# Swapping side chains on a minibinder for archaeal Ribonuclease P protein component 1

The target is archaeal Ribonuclease P protein component 1, part of the enzyme that trims precursor tRNAs. Its site spans strands, loops and short helical stretches, mixing acidic side chains with small nonpolar patches.

Target sequence: MTGDNICSHELIGLGVRVIESTDAERIGLGGKVVDETRNLLVIEKDGKEKMVPKGECVFEFMIGDEKARVEGKKIVARPEQRVKRGK

The starting binder, 92 residues long, meets the site with its helices 4 and 5: QQQQQLRRSIPRLPERIRRAMRRDPRGMRLYEEYIAPNVSYESVRFLVYYYRYRLASGGGGSARARRIYDLLRRLLRNIVRLESRQQQQQQQ

The predicted pose of the binder on its target:
Amino acid sequence: MTGDNICSHELIGLGVRVIESTDAERIGLGGKVVDETRNLLVIEKDGKEKMVPKGECVFEFMIGDEKARVEGKKIVARPEQRVKRGK
Amino acid sequence: QQQQQLRRSIPRLPERIRRAMRRDPRGMRLYEEYIAPNVSYESVRFLVYYYRYRLASGGGGSARARRIYDLLRRLLRNIVRLESRQQQQQQQ
């Protein structure tokens, strides 16, 4: 699966970093996706979890050995609904 | 190996998943192939993807598939969180 298919992927467990955000304090925030809701990614690093609003951020996901830039607005939906749209 | 012990500390989810998958025509084979040997991130993630695809394909009778999907995602979240804690403990 490539970065273009990220909308249909299960994001839980992927490495992630915030590369753009409406809140500058989020830029550079990274770790592992431990949960996902319609509007949020929960990112964990060093035992601390932070809720990050998808719609306000651009993310860099690690998929296999590659990095994929994903605008968070494109993944505002529950994962099963994203598979429908990715077809 | 340590992931197997962390799996045992997750309360009752594997048993609930087994019961739900037994009732799904293809579920028991998938459970025996992917969950019963070991509860791993890769195996559970694959099953989350499989059941997500079944729900998106619009098949009828999907209340059972929805329940299996929801339980598998919960298990996946727990595995990822426990592996993170396990890593921290091993780096004392």

All structures and binding effects here are computed, and however reasonable they seem, none has been measured. Each variant is built on and compared with the best design so far, called the template. Swaps are always in the binder, and target residues are identified as such.

## The two contact helices

What do A56→Q / R77→N do to the starting design?

Prediction: The variant ranks lower and cannot be placed reliably on the target. In the template, A56 rests against target V83 and R77 forms a salt bridge with target D35. Glutamine may crowd the first site, or the short, neutral asparagine may serve the second poorly.

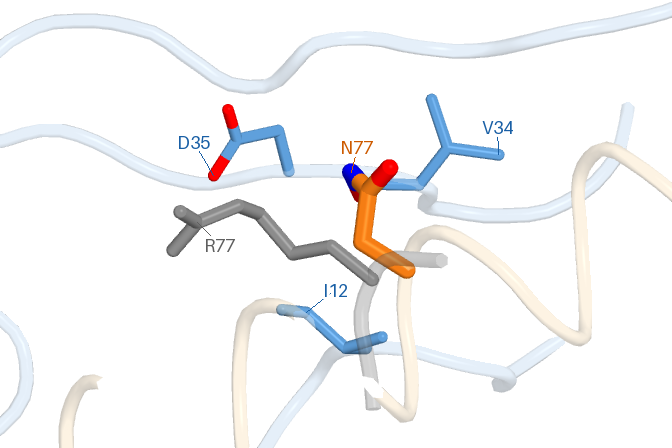
R77→N near target I12, V34 and D35, with the old side chain gray, the new one orange and target residues blue. Only one of the repeated predictions is pictured each time, with dashes for its possible hydrogen bonds; the text follows the consensus of the predictions, so the two can differ.

How does V48→R / L76→I fare?

Prediction: Predicted binding is reduced, and the docking becomes uncertain. V48 and L76 both lie against target E10, with L76 also touching target I12. A long arginine or a β-branched isoleucine may fit these close quarters badly.

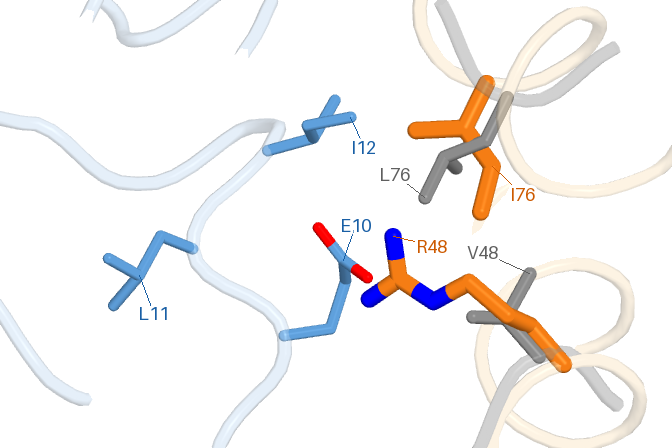
V48→R / L76→I overlaid on the template's pose, near target E10, L11 and I12.

What follows from R52→H, in helix 4?

Prediction: Predicted binding is essentially unchanged. R52 bridges to target E10, hydrogen-bonds to the backbone of target H9 and touches target P79, E80 and V83. Histidine keeps only the V83 contact. Removing a positive charge near target R82 may offset the losses.

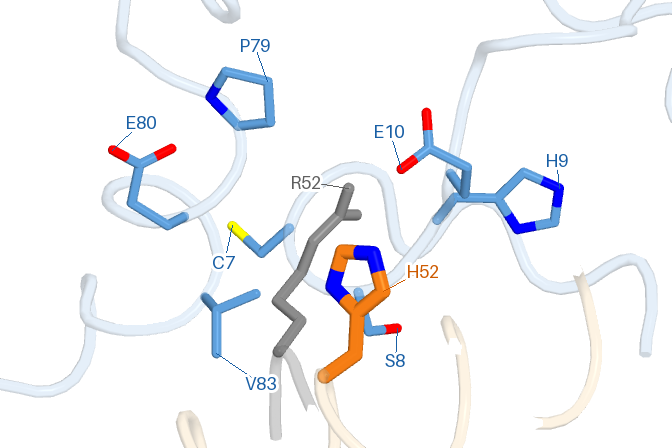
R52→H among target H9, E10, P79, E80 and V83.

What happens with Y49→E / Q88→R?

Prediction: A large predicted gain makes this the new template. Y49 only grazes target M1 and S8, whereas glutamate hydrogen-bonds to target H9 and the backbone of target E10. At the far end of the interface, R88 trades glutamine's hydrogen bond to the backbone of target D46 for a salt bridge with target E44, while still touching D46. R52 also gains contacts with target H9 and P79. Either swap, or both, could be responsible.

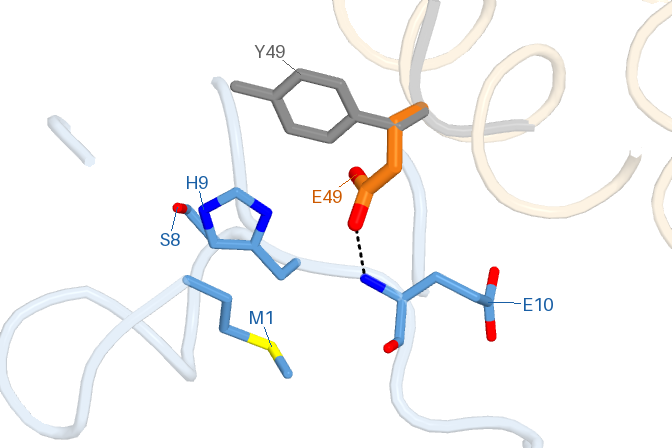
Y49→E beside target M1, S8, H9 and E10.

What is the effect of R52→Y?

Prediction: It is predicted to weaken binding. Tyrosine leans on target S8 and P79, giving up arginine's backbone hydrogen bonds and its bridge to target E10. Histidine also lacked these, on the earlier template, so the larger rigid ring may be the difficulty.

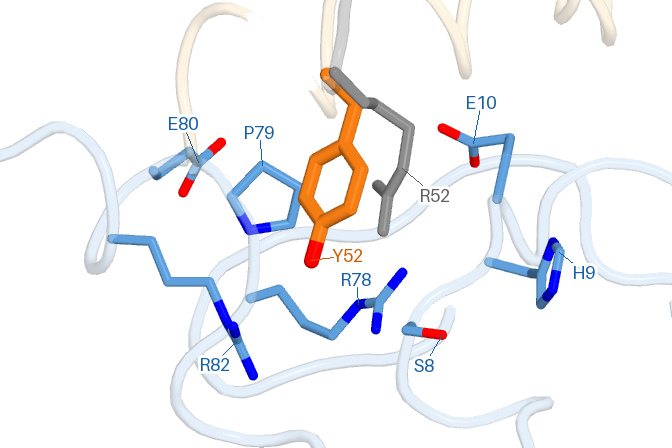
R52→Y near target S8, H9, E10 and P79.

## Helix 5 along the target's strands

How does the design respond to S84→L?

Prediction: Predicted binding is improved, and leucine joins the template. Serine hydrogen-bonds to target E44, while leucine lies against both target K32 and E44, and binder V80 loses its K32 contact. Charged side chains have nonpolar stems, and covering these is probably worth more than the hydrogen bond.

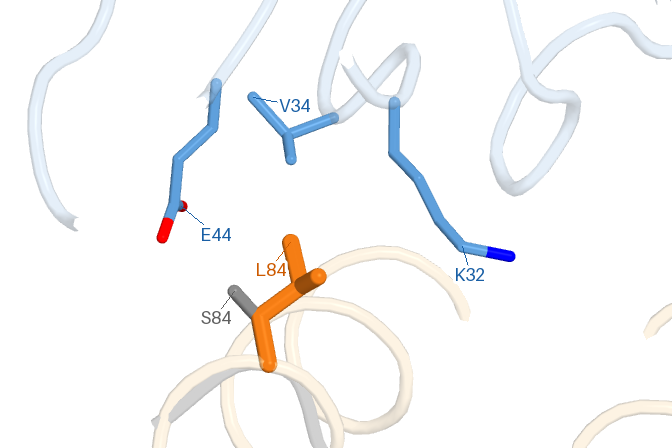
S84→L beside target K32, V34 and E44.

Where does Y69→F / R81→Q rank?

Prediction: It ranks about level, so the template stays. Phenylalanine keeps tyrosine's contact with target E80 and adds target P79. Glutamine still touches target V34 but replaces the salt bridge to target E49 with hydrogen bonds to target E44 and E49. Neither the hydroxyl nor the charge appears essential, though opposing effects could cancel.

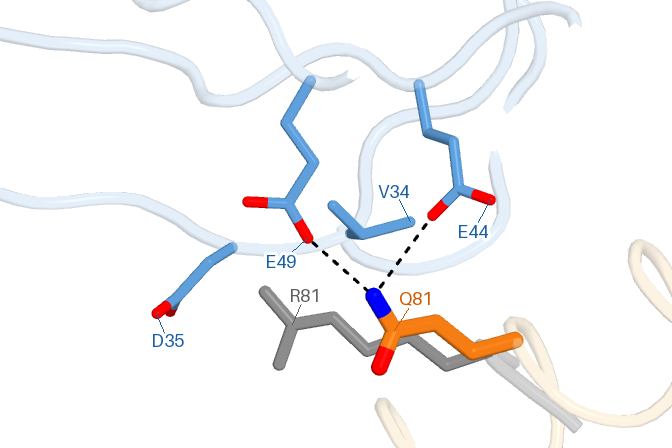
R81→Q near target V34, E44 and E49.

What comes of R66→Q / R77→M?

Prediction: The variant ranks higher, and both swaps are carried forward. R66 bridges to target E80 but sits near the positive target R78; glutamine hydrogen-bonds to E80 without that repulsion. Methionine gives up the bridge to target D35 while still lying against it and target I12. Less repulsion, a better nonpolar cover for I12, or both may outweigh the lost bridges.

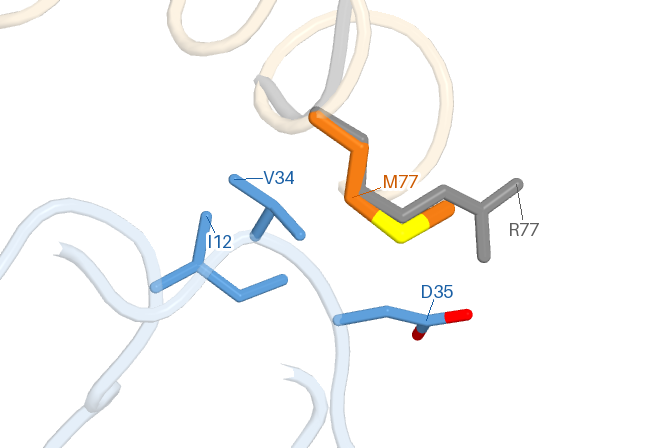
R77→M against target I12, V34 and D35.

What does R26→E / M77→R do?

Prediction: The result is a predicted loss, even though the bridge to target D35 returns. Position 26, in helix 3, has no lasting target contact with either side chain. This supports methionine beside target I12, although an indirect effect of the charge reversal at 26 remains possible.

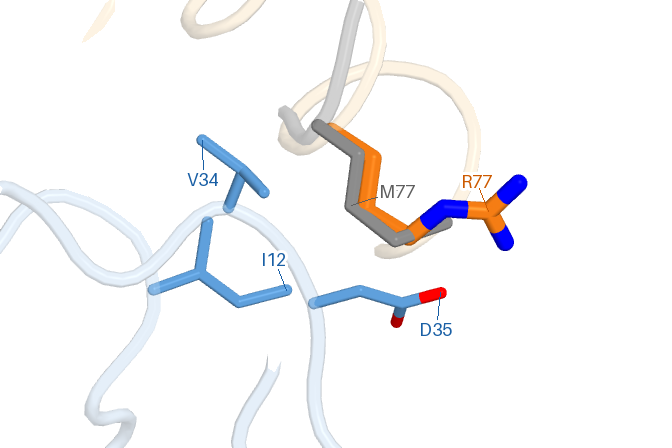
M77→R against target I12, V34 and D35.

## Around target E10 and the flanking surface

How does R52→M / E83→Q compare?

Prediction: There is no clear change in rank, and the template stands. Methionine touches target E10, P79 and V83, shedding arginine's polar bonds along with its like-charge approach to target R82. Binder position 83 makes no stable contact before or after.

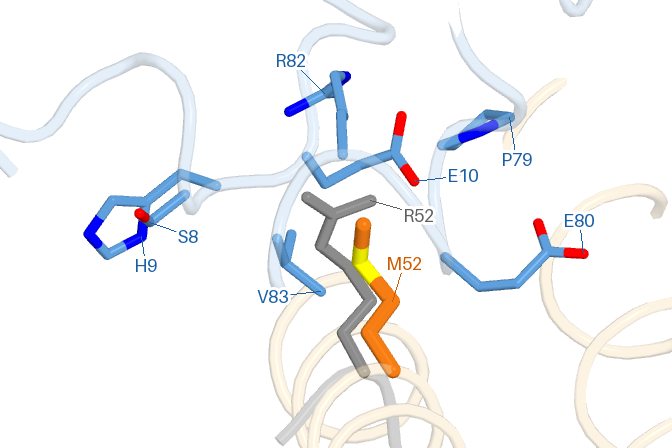
R52→M among target E10, P79, R82 and V83.

What is the outcome of R73→K / V80→A?

Prediction: Predicted binding is sharply reduced, with no dependable bound arrangement. In the template, R73 bridges target E10 and D35 and touches target P79, while V80 covers target G13. Lysine may be unable to span both acids, and alanine may leave a gap over the glycine.

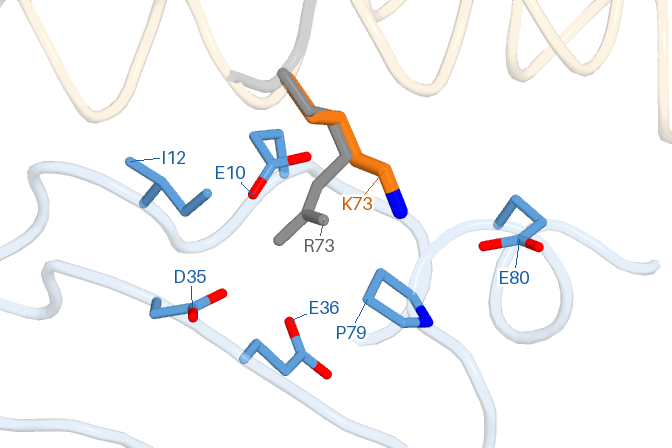
R73→K overlaid on the template's pose, near target E10, D35 and P79.

What about Y53→H / R74→Q?

Prediction: This variant ranks lower. Neither original residue holds a steady target contact, and H53 merely brushes target V83. Elsewhere, R73 loses target E10 and P79, and Q66 loses its hydrogen bond to target E80, which suggests an indirect disturbance.

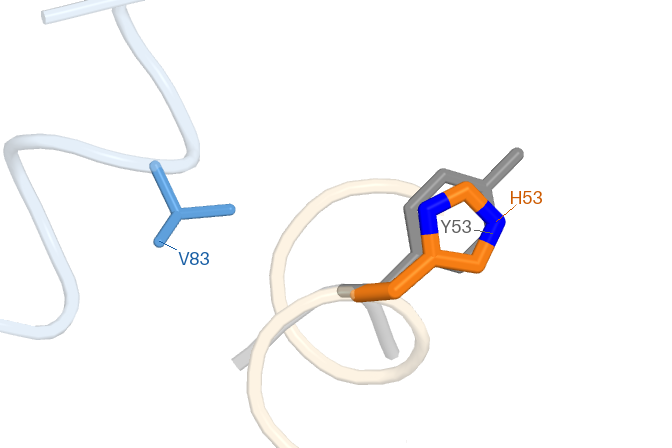
Y53→H near target V83.

What results from R52→M / S62→Q?

Prediction: Predicted binding is about the same, and neither swap is kept. Methionine again replaces polar bonds with close contact, here against target H9, E10, P79 and V83. Position 62 lies in a binder loop and engages the target in neither form.

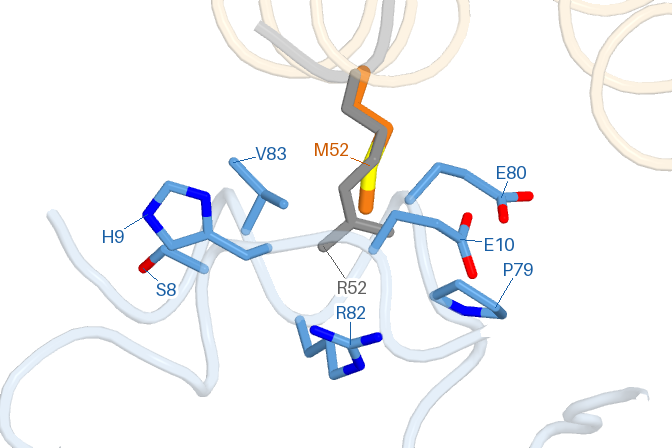
R52→M among target H9, E10, P79 and V83.

How does R73→K / L84→V turn out?

Prediction: It brings a large predicted loss. Lysine keeps the bridge to target E10 and touches target I12, but loses target D35 and P79. Valine contacts target K32 and E44, as leucine does. Both variants with K73 fall steeply, which points to arginine's broad, forked charge as important, though neither isolates it.

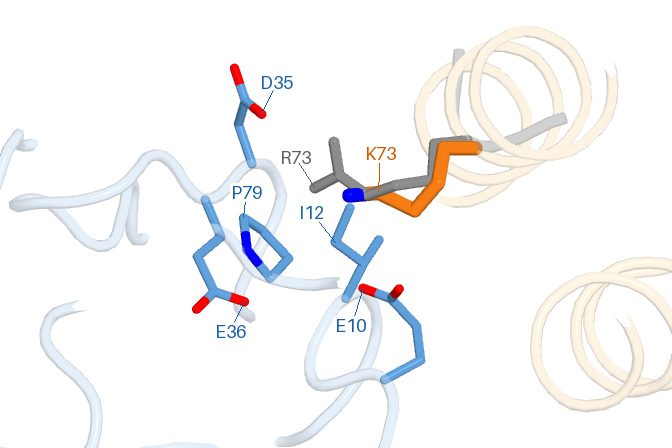
R73→K near target E10, I12, D35 and P79.

What does R52→M do alone?

Prediction: The ranking holds steady, so R52 stays. Methionine lies against target E10, P79 and V83 without arginine's salt bridge or hydrogen bonds. A flexible neutral chain that avoids repelling target R82 seems an even trade.

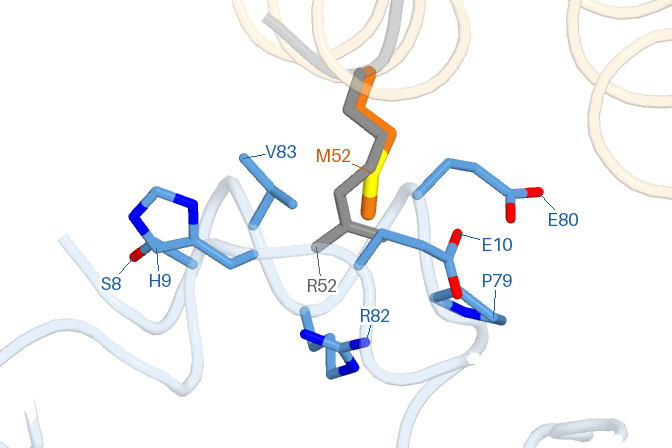
R52→M near target E10, P79, R82 and V83.

What happens on making V80→P / R88→Q?

Prediction: The pair is predicted to weaken binding greatly, leaving the binder's placement unresolved. Proline lacks the backbone NH that a helix needs and may distort helix 5 where V80 meets target G13. Glutamine cannot form R88's salt bridge with target E44. Their separate costs are unknown.

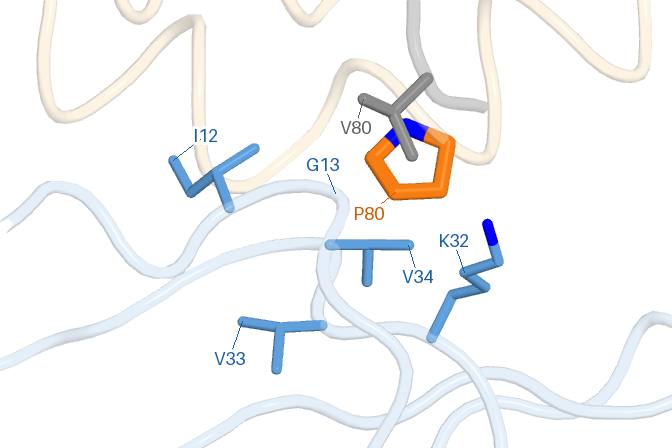
V80→P overlaid on the template's pose, near target I12, G13 and K32.

What does Y53→H do alone?

Prediction: It ranks lower, showing that this swap is costly even without R74→Q. Neither side chain has a persistent target contact, so direct contacts do not explain the result. R73 again loses its bridge to target E10, so tyrosine may help hold the binder's helices in position.

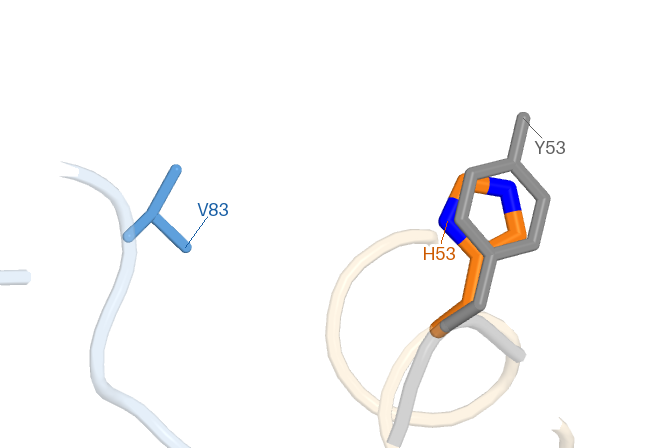
Y53→H with target V83 drawn.

## What the target wants

The best design carries Y49→E / R66→Q / R77→M / S84→L / Q88→R. It ranks far above the start, and its predicted interface is confident.

Its sequence is: QQQQQLRRSIPRLPERIRRAMRRDPRGMRLYEEYIAPNVSYESVRFLVEYYRYRLASGGGGSARAQRIYDLLRRLLMNIVRLELRQQRQQQQ

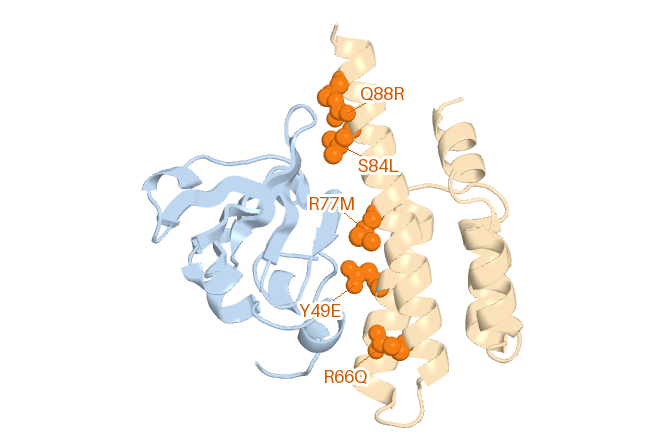
The whole final complex, with the target pale blue, the binder pale orange and side chains that differ from the start as orange spheres.

The predictions favor a binder that surrounds target E10. Binder R73 links it with target D35, V48 and L76 lie against it, and R45 and E49 hydrogen-bond to its backbone, with E49 also engaging target H9. Binder Y41, never varied, holds the neighboring target I12 and G13.

Along helix 5, they favor nonpolar side chains: methionine at 77 over target I12, valine at 80 over target G13, and leucine at 84 across target K32 and E44. Arginine at 88 supplies a charge for target E44, and neutral glutamine at 66 suits target E80 with target R78 nearby. Of the adopted swaps, only leucine at 84 is shown to help by itself.

Binder position 52 accepts arginine, methionine or, on the starting template, histidine, while phenylalanine at 69 and glutamine at 81 are tolerated together. The predictions argue against tyrosine at 52 and histidine at 53. With less certainty, because the swaps come in pairs, they also disfavor lysine at 73, alanine or proline at 80, and crowding at 48 or 56. On this acidic site, an extra salt bridge does not by itself promise stronger predicted binding.